A phenylalanine is the only aromatic residue in the largely helical site studied here, on a replication factor C C-terminal domain-containing protein from Streblomastix strix. The binder is a 94-residue miniprotein that meets it mainly through helix 4.

Target sequence: MNQYVSQPDPVIAQRIATFYSLAASQGRINSNAVIDICAQNGVGCTSDVARQILSTAAGAEQKVTQEKFVYHVGLYISKNIKR

Starting binder: SSRRRRELRKMLEAFDELGKLLMSKGISPEELARRLLEVVNKRSGVRADEDVRHIREVVEEYKRSGYDERSLIKVEMVVFKVRREVKEALEALN

Predicted structure:
Amino acid sequence: MNQYVSQPDPVIAQRIATFYSLAASQGRINSNAVIDICAQNGVGCTSDVARQILSTAAGAEQKVTQEKFVYHVGLYISKNIKR
Amino acid sequence: SSRRRRELRKMLEAFDELGKLLMSKGISPEELARRLLEVVNKRSGVRADEDVRHIREVVEEYKRSGYDERSLIKVEMVVFKVRREVKEALEALN
């Protein structure tokens, strides 16, 4: 595990940002997208975990901005990618 | 349903192979596209399948773009989406 993983890996973050631009519609992106982007990076992600990540990223607004998606999904991937 | 299960397993094998290629390191964009098309075209039983046609289309788009990153991510999106859908369909047959 990266010490002080407080920001996503920049390379992973850029790819997730591009993914979001292709997958999201008006701040809406579903848990399957999270599962898929994790799998693309070799990281397992259950439906429950994916929903939790999106809930955290959306907060009370129930919309997930690109910045929030990249941060929360990127952190998860960075923390769980094998070392 | 045995026939359907067998068809889905064949599709999953192809899509897993595509996923492994996309996760590979040290393959040039040109070689990656060639190998992806080889997997897609070799699966004659799935050639007419809409998912196989869609994968072929996005791989050709990747080539036409000059192998840009956005087009590659689109290939990855399509492959991993259809792979997940086949896995779900297999699970539903259990």

All structures and binding outcomes here are computed, not measured. Each mutant is built on the incumbent, the leading design at that point, and compared with it. Replacements always refer to the binder.

## Mutant 1

Problem: Binder Arg70 lies against the target's Thr18 and Leu22 and hydrogen-bonds to Ser21, while Lys81 grazes target Asp36. How do R70F and K81H change predicted binding?

Solution: They erode it sharply. Phe70 keeps both packing contacts and His81 still grazes Asp36, but a phenyl ring cannot hydrogen-bond to Ser21, which may explain the loss.

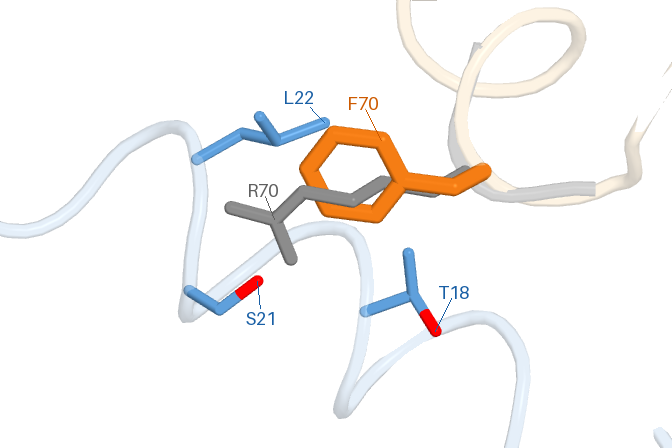
R70F near target Thr18, Ser21 and Leu22, with the old side chain gray, the new one orange and target residues blue. In every panel, a dashed line is a polar contact in that particular model; the description keeps to bonds found in a majority of the models.

## Mutant 2

Problem: Binder Ile73 touches the target's Arg15, Thr18 and Phe19. Binder Glu76 forms a salt bridge with Arg15 and meets target Gln40. After I73L and E76L, is the binder predicted to attach better?

Solution: No, less well. Leu73 misses Phe19, Leu76 keeps only Gln40, and binder Arg70 slips off Thr18. The leucines may fit this surface poorly, though their effects cannot be separated.

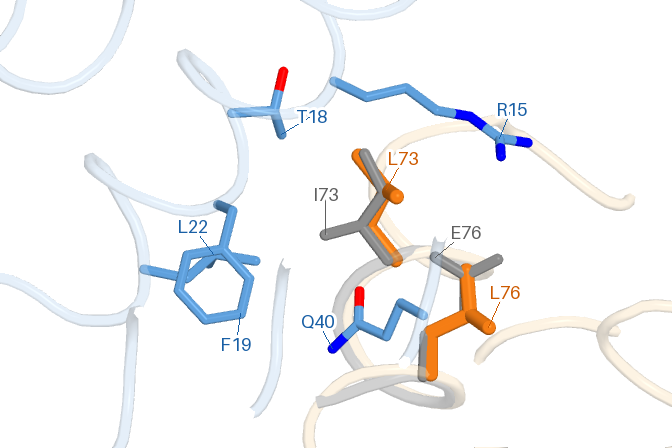
I73L and E76L near target Arg15, Thr18, Phe19 and Gln40.

## Mutant 3

Problem: Binder Met77 covers the target's Phe19, Leu22 and Ala23, and binder Phe80 rests on target Ala39 and Gln40. Do M77H and F80V enhance predicted binding?

Solution: No, it is greatly diminished, and the model cannot place the binder reliably. Polar histidine probably suits the hydrophobic patch badly, and valine lacks the ring's reach.

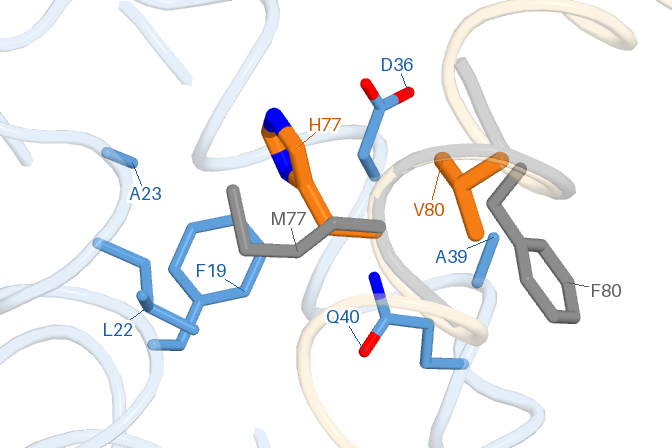
M77H and F80V laid onto the earlier pose, near target Phe19, Leu22, Ala39 and Gln40.

## Mutant 4

Problem: Binder Glu69 brushes the target's Arg15, with which Glu76 forms its salt bridge. Is the E69F, E76D version expected to bind better than the incumbent?

Solution: No, it is a far poorer binder in the prediction, with no dependable pose. Aspartate's shorter reach or phenylalanine's bulk could be responsible, but there are no trustworthy contacts to tell.

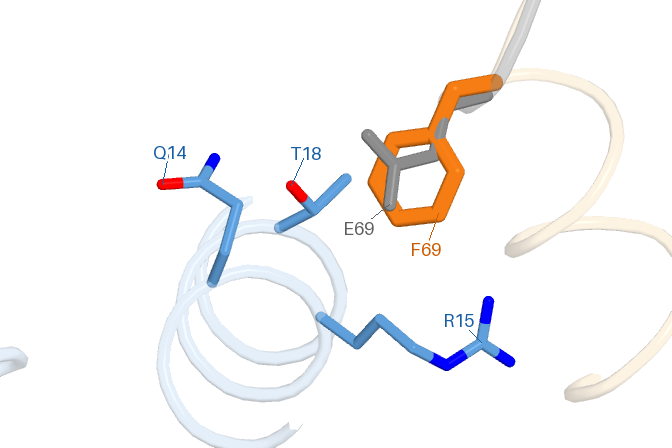
E69F laid onto the earlier pose, near target Gln14, Arg15 and Thr18.

## Mutant 5

Problem: Binder Arg70 bonds to the target's Ser21 and meets Thr18 and Leu22, while Lys74 skims that leucine. How do R70W and K74E change predicted binding?

Solution: They erode it severely, leaving the placement uncertain. Rigid tryptophan is unlikely to reproduce arginine's hydrogen bond, and glutamate brings a negative charge near a hydrophobic residue.

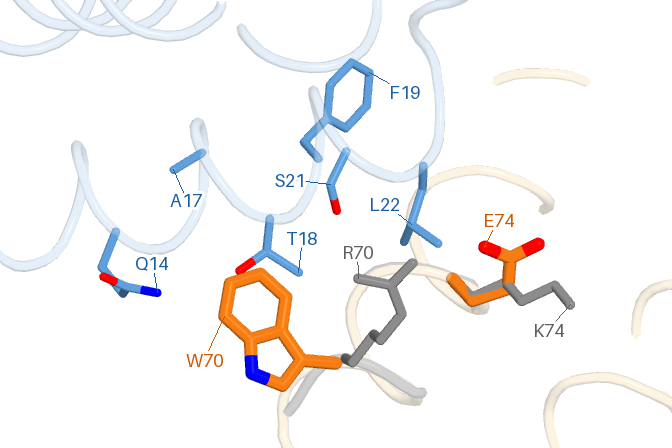
R70W and K74E laid onto the earlier pose, near target Thr18, Ser21 and Leu22.

## Mutant 6

Problem: Binder Ile73 sits against the target's Arg15, Thr18 and Phe19, and binder Arg83 just reaches target Ala39. After I73S and R83E, is the binder predicted to attach better?

Solution: No, much less well, and no convincing complex emerges. Serine is probably too small to fill the space at 73, though the charge reversal at 83 may contribute.

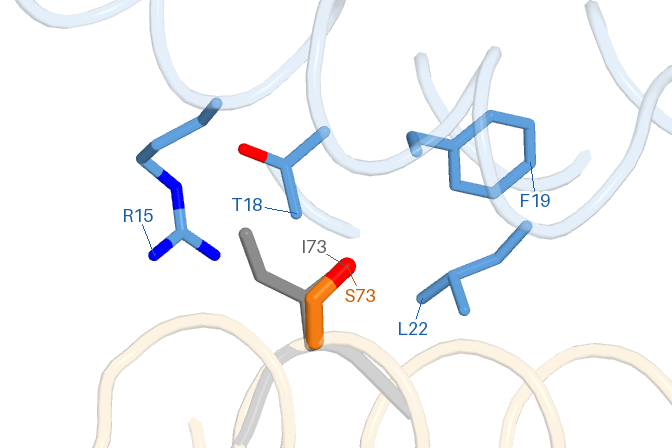
I73S laid onto the earlier pose, near target Arg15, Thr18 and Phe19.

## Mutant 7

Problem: Binder Phe80 meets the target's Ala39 and Gln40. Binder Arg84 lies along target Asn32 and Asp36, forming a salt bridge with the latter. Do F80R and R84I enhance predicted binding?

Solution: No, it is greatly diminished, and the pose is unreliable. Isoleucine cannot pair with Asp36, and arginine likely substitutes poorly for a nonpolar ring.

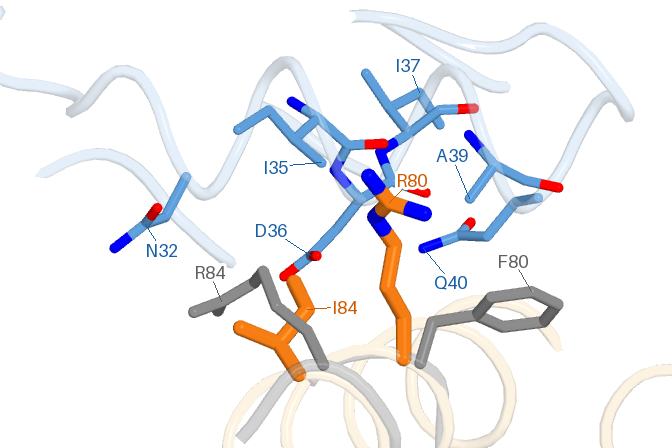
F80R and R84I laid onto the earlier pose, near target Asn32, Asp36, Ala39 and Gln40.

## Mutant 8

Problem: Binder Phe80 leans on the target's Ala39 and Gln40, and Lys81 is at the edge of target Asp36. Is the F80T, K81R version expected to outdo the incumbent?

Solution: No, it is predicted to be poorer. Thr80 touches Asp36 and Gln40 but loses Ala39, while Arg81 stays marginal. The smaller side chain at 80 probably buries less surface.

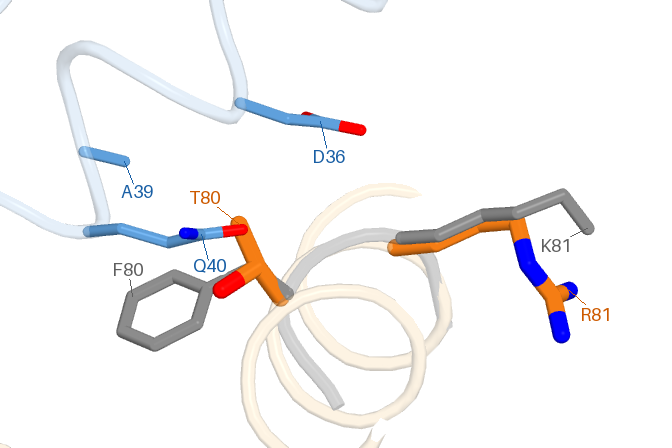
F80T and K81R near target Asp36, Ala39 and Gln40.

## Mutant 9

Problem: Binder Met23, on helix 1, lightly touches the target's Ala39, Gln40 and Gly42. Binder Ile73 contacts target Arg15, Thr18 and Phe19. How do M23R and I73R change predicted binding?

Solution: They boost it, and this mutant becomes the incumbent. The contacts do not explain why. Binder Arg23 remains peripheral, and Arg70 loses Thr18. Arg73 keeps Arg15 and Thr18 but misses Phe19, and it places its positive charge close to that of Arg15.

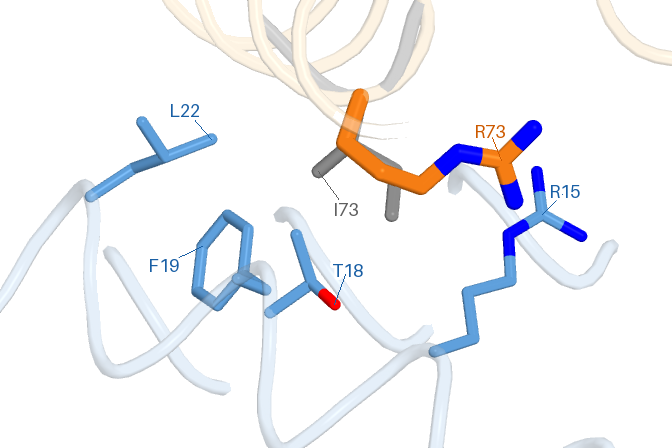
I73R near target Arg15, Thr18, Phe19 and Leu22.

## Mutant 10

Problem: Binder Arg70 now engages the target's Ser21 and Leu22, and Phe80 still meets target Ala39 and Gln40. After R70S and F80L, is the binder predicted to attach better?

Solution: No, far less well, with no settled pose. Both side chains shrink, which plausibly weakens two separate parts of the interface at once.

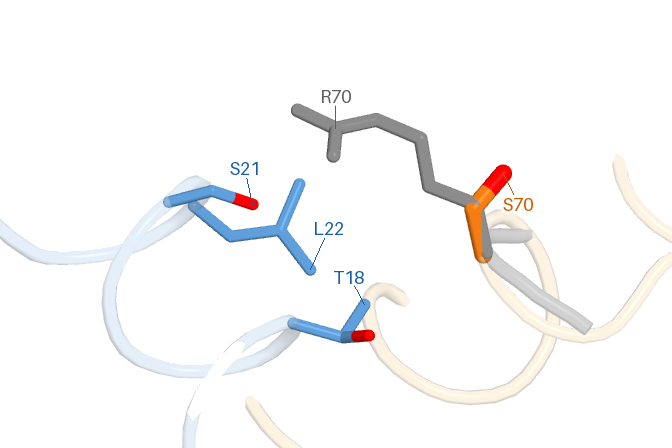
R70S laid onto the earlier pose, near target Thr18, Ser21 and Leu22.

## Mutant 11

Problem: Binder Arg73 touches the target's Thr18 and like-charged Arg15. Binder Glu76 pairs with Arg15 and meets target Gln40. Do R73M and E76A enhance predicted binding?

Solution: Yes, it is enhanced, and both replacements join Arg23 in the new incumbent. Met73 spans Arg15, Thr18, Phe19 and Leu22, while Ala76 keeps Gln40. Binder Lys74 now settles against Leu22, and binder Arg23 gains target Asn41 and a hydrogen bond to the backbone of Ala39.

Flexible, uncharged methionine probably fits the patch while relieving repulsion, though neither replacement is tested alone. The salt bridge at 76 appears dispensable here, so its loss need not explain Mutant 2.

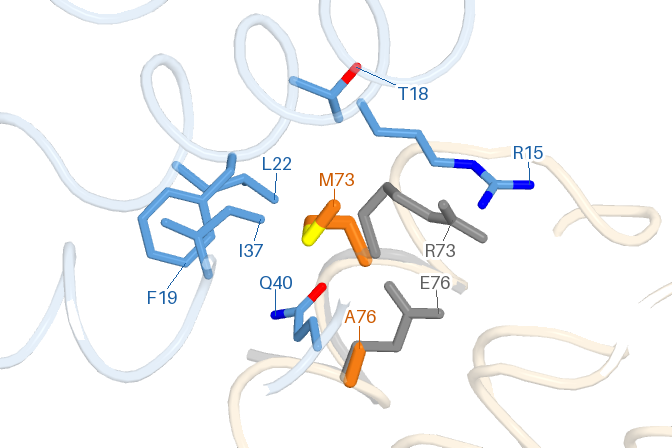
R73M and E76A near target Arg15, Thr18, Phe19, Leu22 and Gln40.

## Mutant 12

Problem: Binder Lys74 rests on the target's Leu22, and binder Phe80 on target Ala39 and Gln40. Is the K74L, F80L version expected to bind better than the incumbent?

Solution: No, it is far poorer in the prediction and cannot be placed with confidence. Both mutants carrying F80L fare badly, hinting that hydrophobicity alone cannot replace the ring, though each has a second replacement.

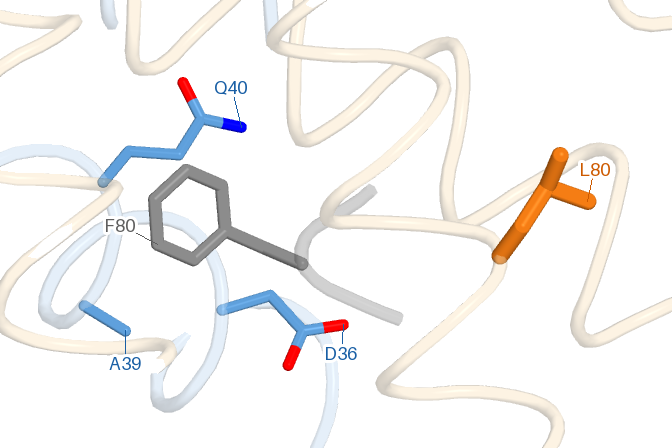
F80L laid onto the earlier pose, near target Asp36, Ala39 and Gln40.

## Mutant 13

Problem: Binder Arg70 holds the target's Ser21 and Leu22, while Met73 reaches target Arg15, Thr18, Phe19 and Leu22. How do R70S and M73L change predicted binding?

Solution: They erode it heavily. Ser70 only brushes Thr18, and Leu73 keeps just Thr18 and Phe19. Shorter side chains apparently cost both the Ser21 hydrogen bond and much of the cover over Leu22.

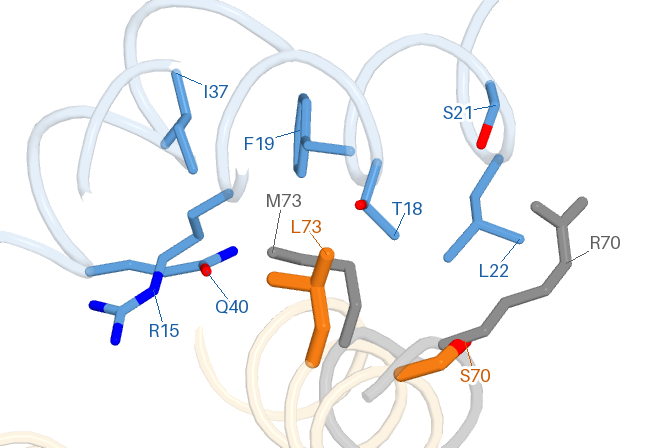
R70S and M73L near target Arg15, Thr18, Phe19, Ser21 and Leu22.

## Mutant 14

Problem: Binder Arg23 hydrogen-bonds to the backbone of the target's Ala39 and touches Gln40 and Asn41. Binder Ala48, on helix 3, has no consistent target contact. After R23S and A48D, is the binder predicted to attach better?

Solution: No, about as before, so the incumbent stays. Ser23 merely grazes Gln40, and Asp48 finds no lasting partner. The contacts of Arg23 seem to add little.

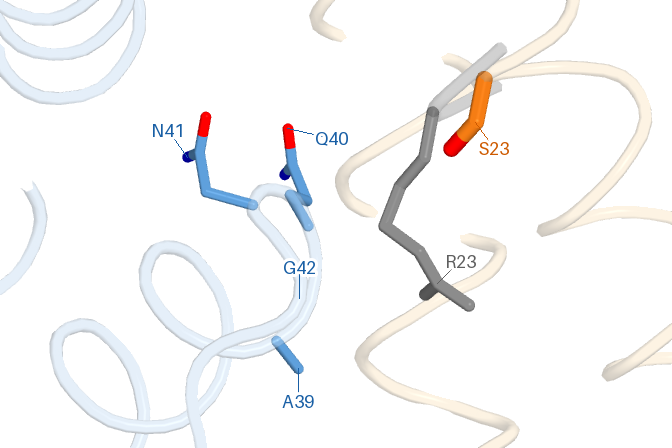
R23S near target Ala39, Gln40, Asn41 and Gly42.

## Mutant 15

Problem: Binder Glu69 now skims the target's Thr18, and Arg70 bonds to target Ser21 beside Leu22. Do E69T and R70H enhance predicted binding?

Solution: No, it is diminished. Thr69 makes no stable contact, and His70 keeps Leu22 but not Ser21. Histidine can form hydrogen bonds but is probably too short for this one.

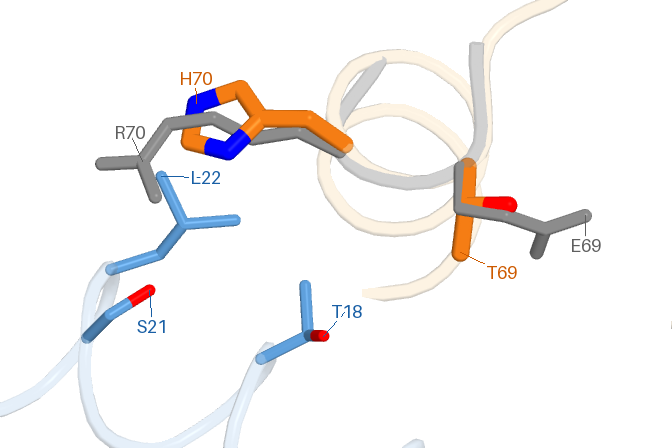
E69T and R70H near target Thr18, Ser21 and Leu22.

## Mutant 16

Problem: Binder Glu69 brushes the target's Thr18. Binder Arg84 lines target Asn32, Ile35 and Asp36, with a salt bridge to the aspartate. Is the E69T, R84N version expected to outdo the incumbent?

Solution: No, it is predicted to be far poorer, and its pose is doubtful. Mutant 15 shares E69T and suffers less, which points toward R84N. Asparagine has neither arginine's charge nor its length.

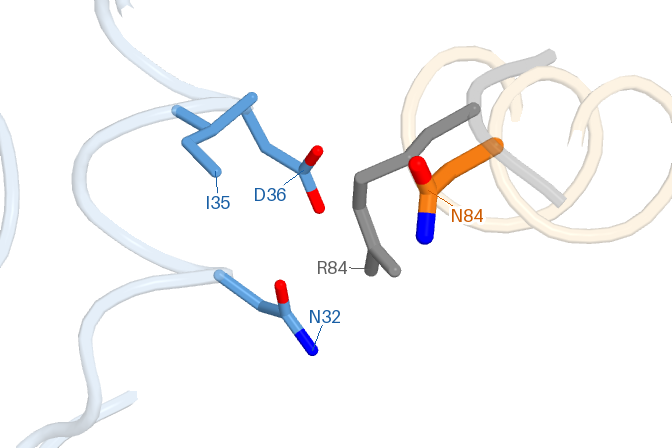
R84N laid onto the earlier pose, near target Asn32, Ile35 and Asp36.

## Mutant 17

Problem: Binder Arg70 contacts the target's Ser21 and Leu22, and Phe80 covers target Ala39 and Gln40. How do R70T and F80Q change predicted binding?

Solution: They erode it markedly. Thr70 touches Thr18 and Leu22 but loses Ser21. Gln80 leaves Ala39 and hydrogen-bonds to Gln40 and the Asp36 backbone, while binder Arg23 loses its contacts. The new bonds apparently cannot repay these losses, perhaps because polar groups must shed water to form them.

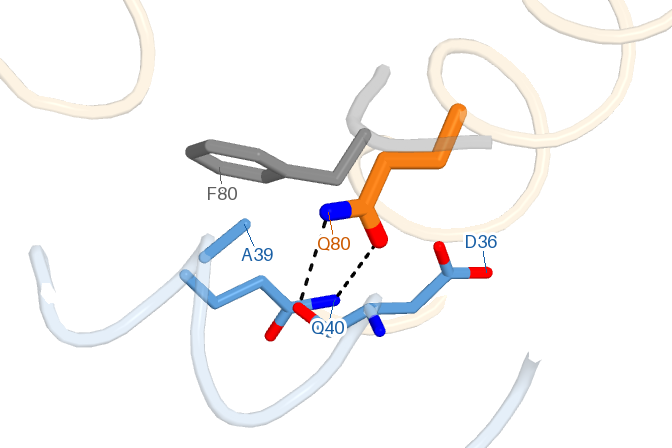
F80Q near target Asp36, Ala39 and Gln40.

## Mutant 18

Problem: Binder Lys74 lies against the target's Leu22, and Lys81 grazes target Asp36. After K74Q and K81E, is the binder predicted to attach better?

Solution: No, much less well, with no reliable placement. Glutamine may cover Leu22 less fully than lysine's hydrocarbon stem, and Glu81 may repel Asp36.

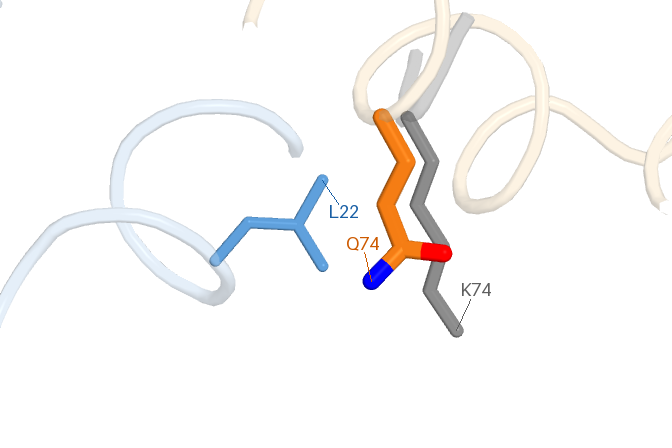
K74Q near target Leu22.

## What the target wants

The best design is Mutant 11, which differs from the start by M23R, I73M and E76A. It is predicted to bind better than the start, through a confidently modelled interface.

Final binder: SSRRRRELRKMLEAFDELGKLLRSKGISPEELARRLLEVVNKRSGVRADEDVRHIREVVEEYKRSGYDERSLMKVAMVVFKVRREVKEALEALN

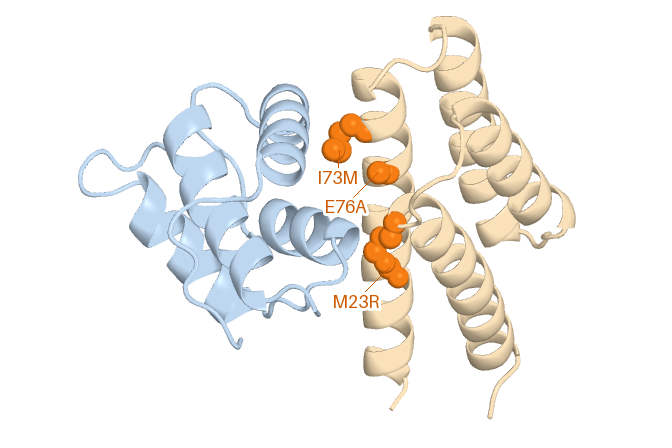
The final complex, with the target pale blue, the binder pale orange and side chains that differ from the start as orange spheres.

Because replacements come in pairs, the lessons for single positions are inferences. The predictions favor long, flexible, nonpolar side chains over the target's Phe19 and Leu22, supplied by binder Met73 and Met77, with the stem of Lys74 alongside. They also favor an aromatic ring at binder position 80, against target Ala39 and Gln40.

Two binder arginines flank this core: Arg70 hydrogen-bonds to target Ser21, and Arg84 pairs with target Asp36. Alanine suffices at binder position 76 alongside Met73, and position 23 appears tolerant.

The predictions argue against replacing Arg70, Phe80 or Arg84, since every mutant that does so loses ground. They also disfavor serine or leucine at 73 and histidine at 77, and suggest keeping lysine at 74 and negative charge away from target Asp36.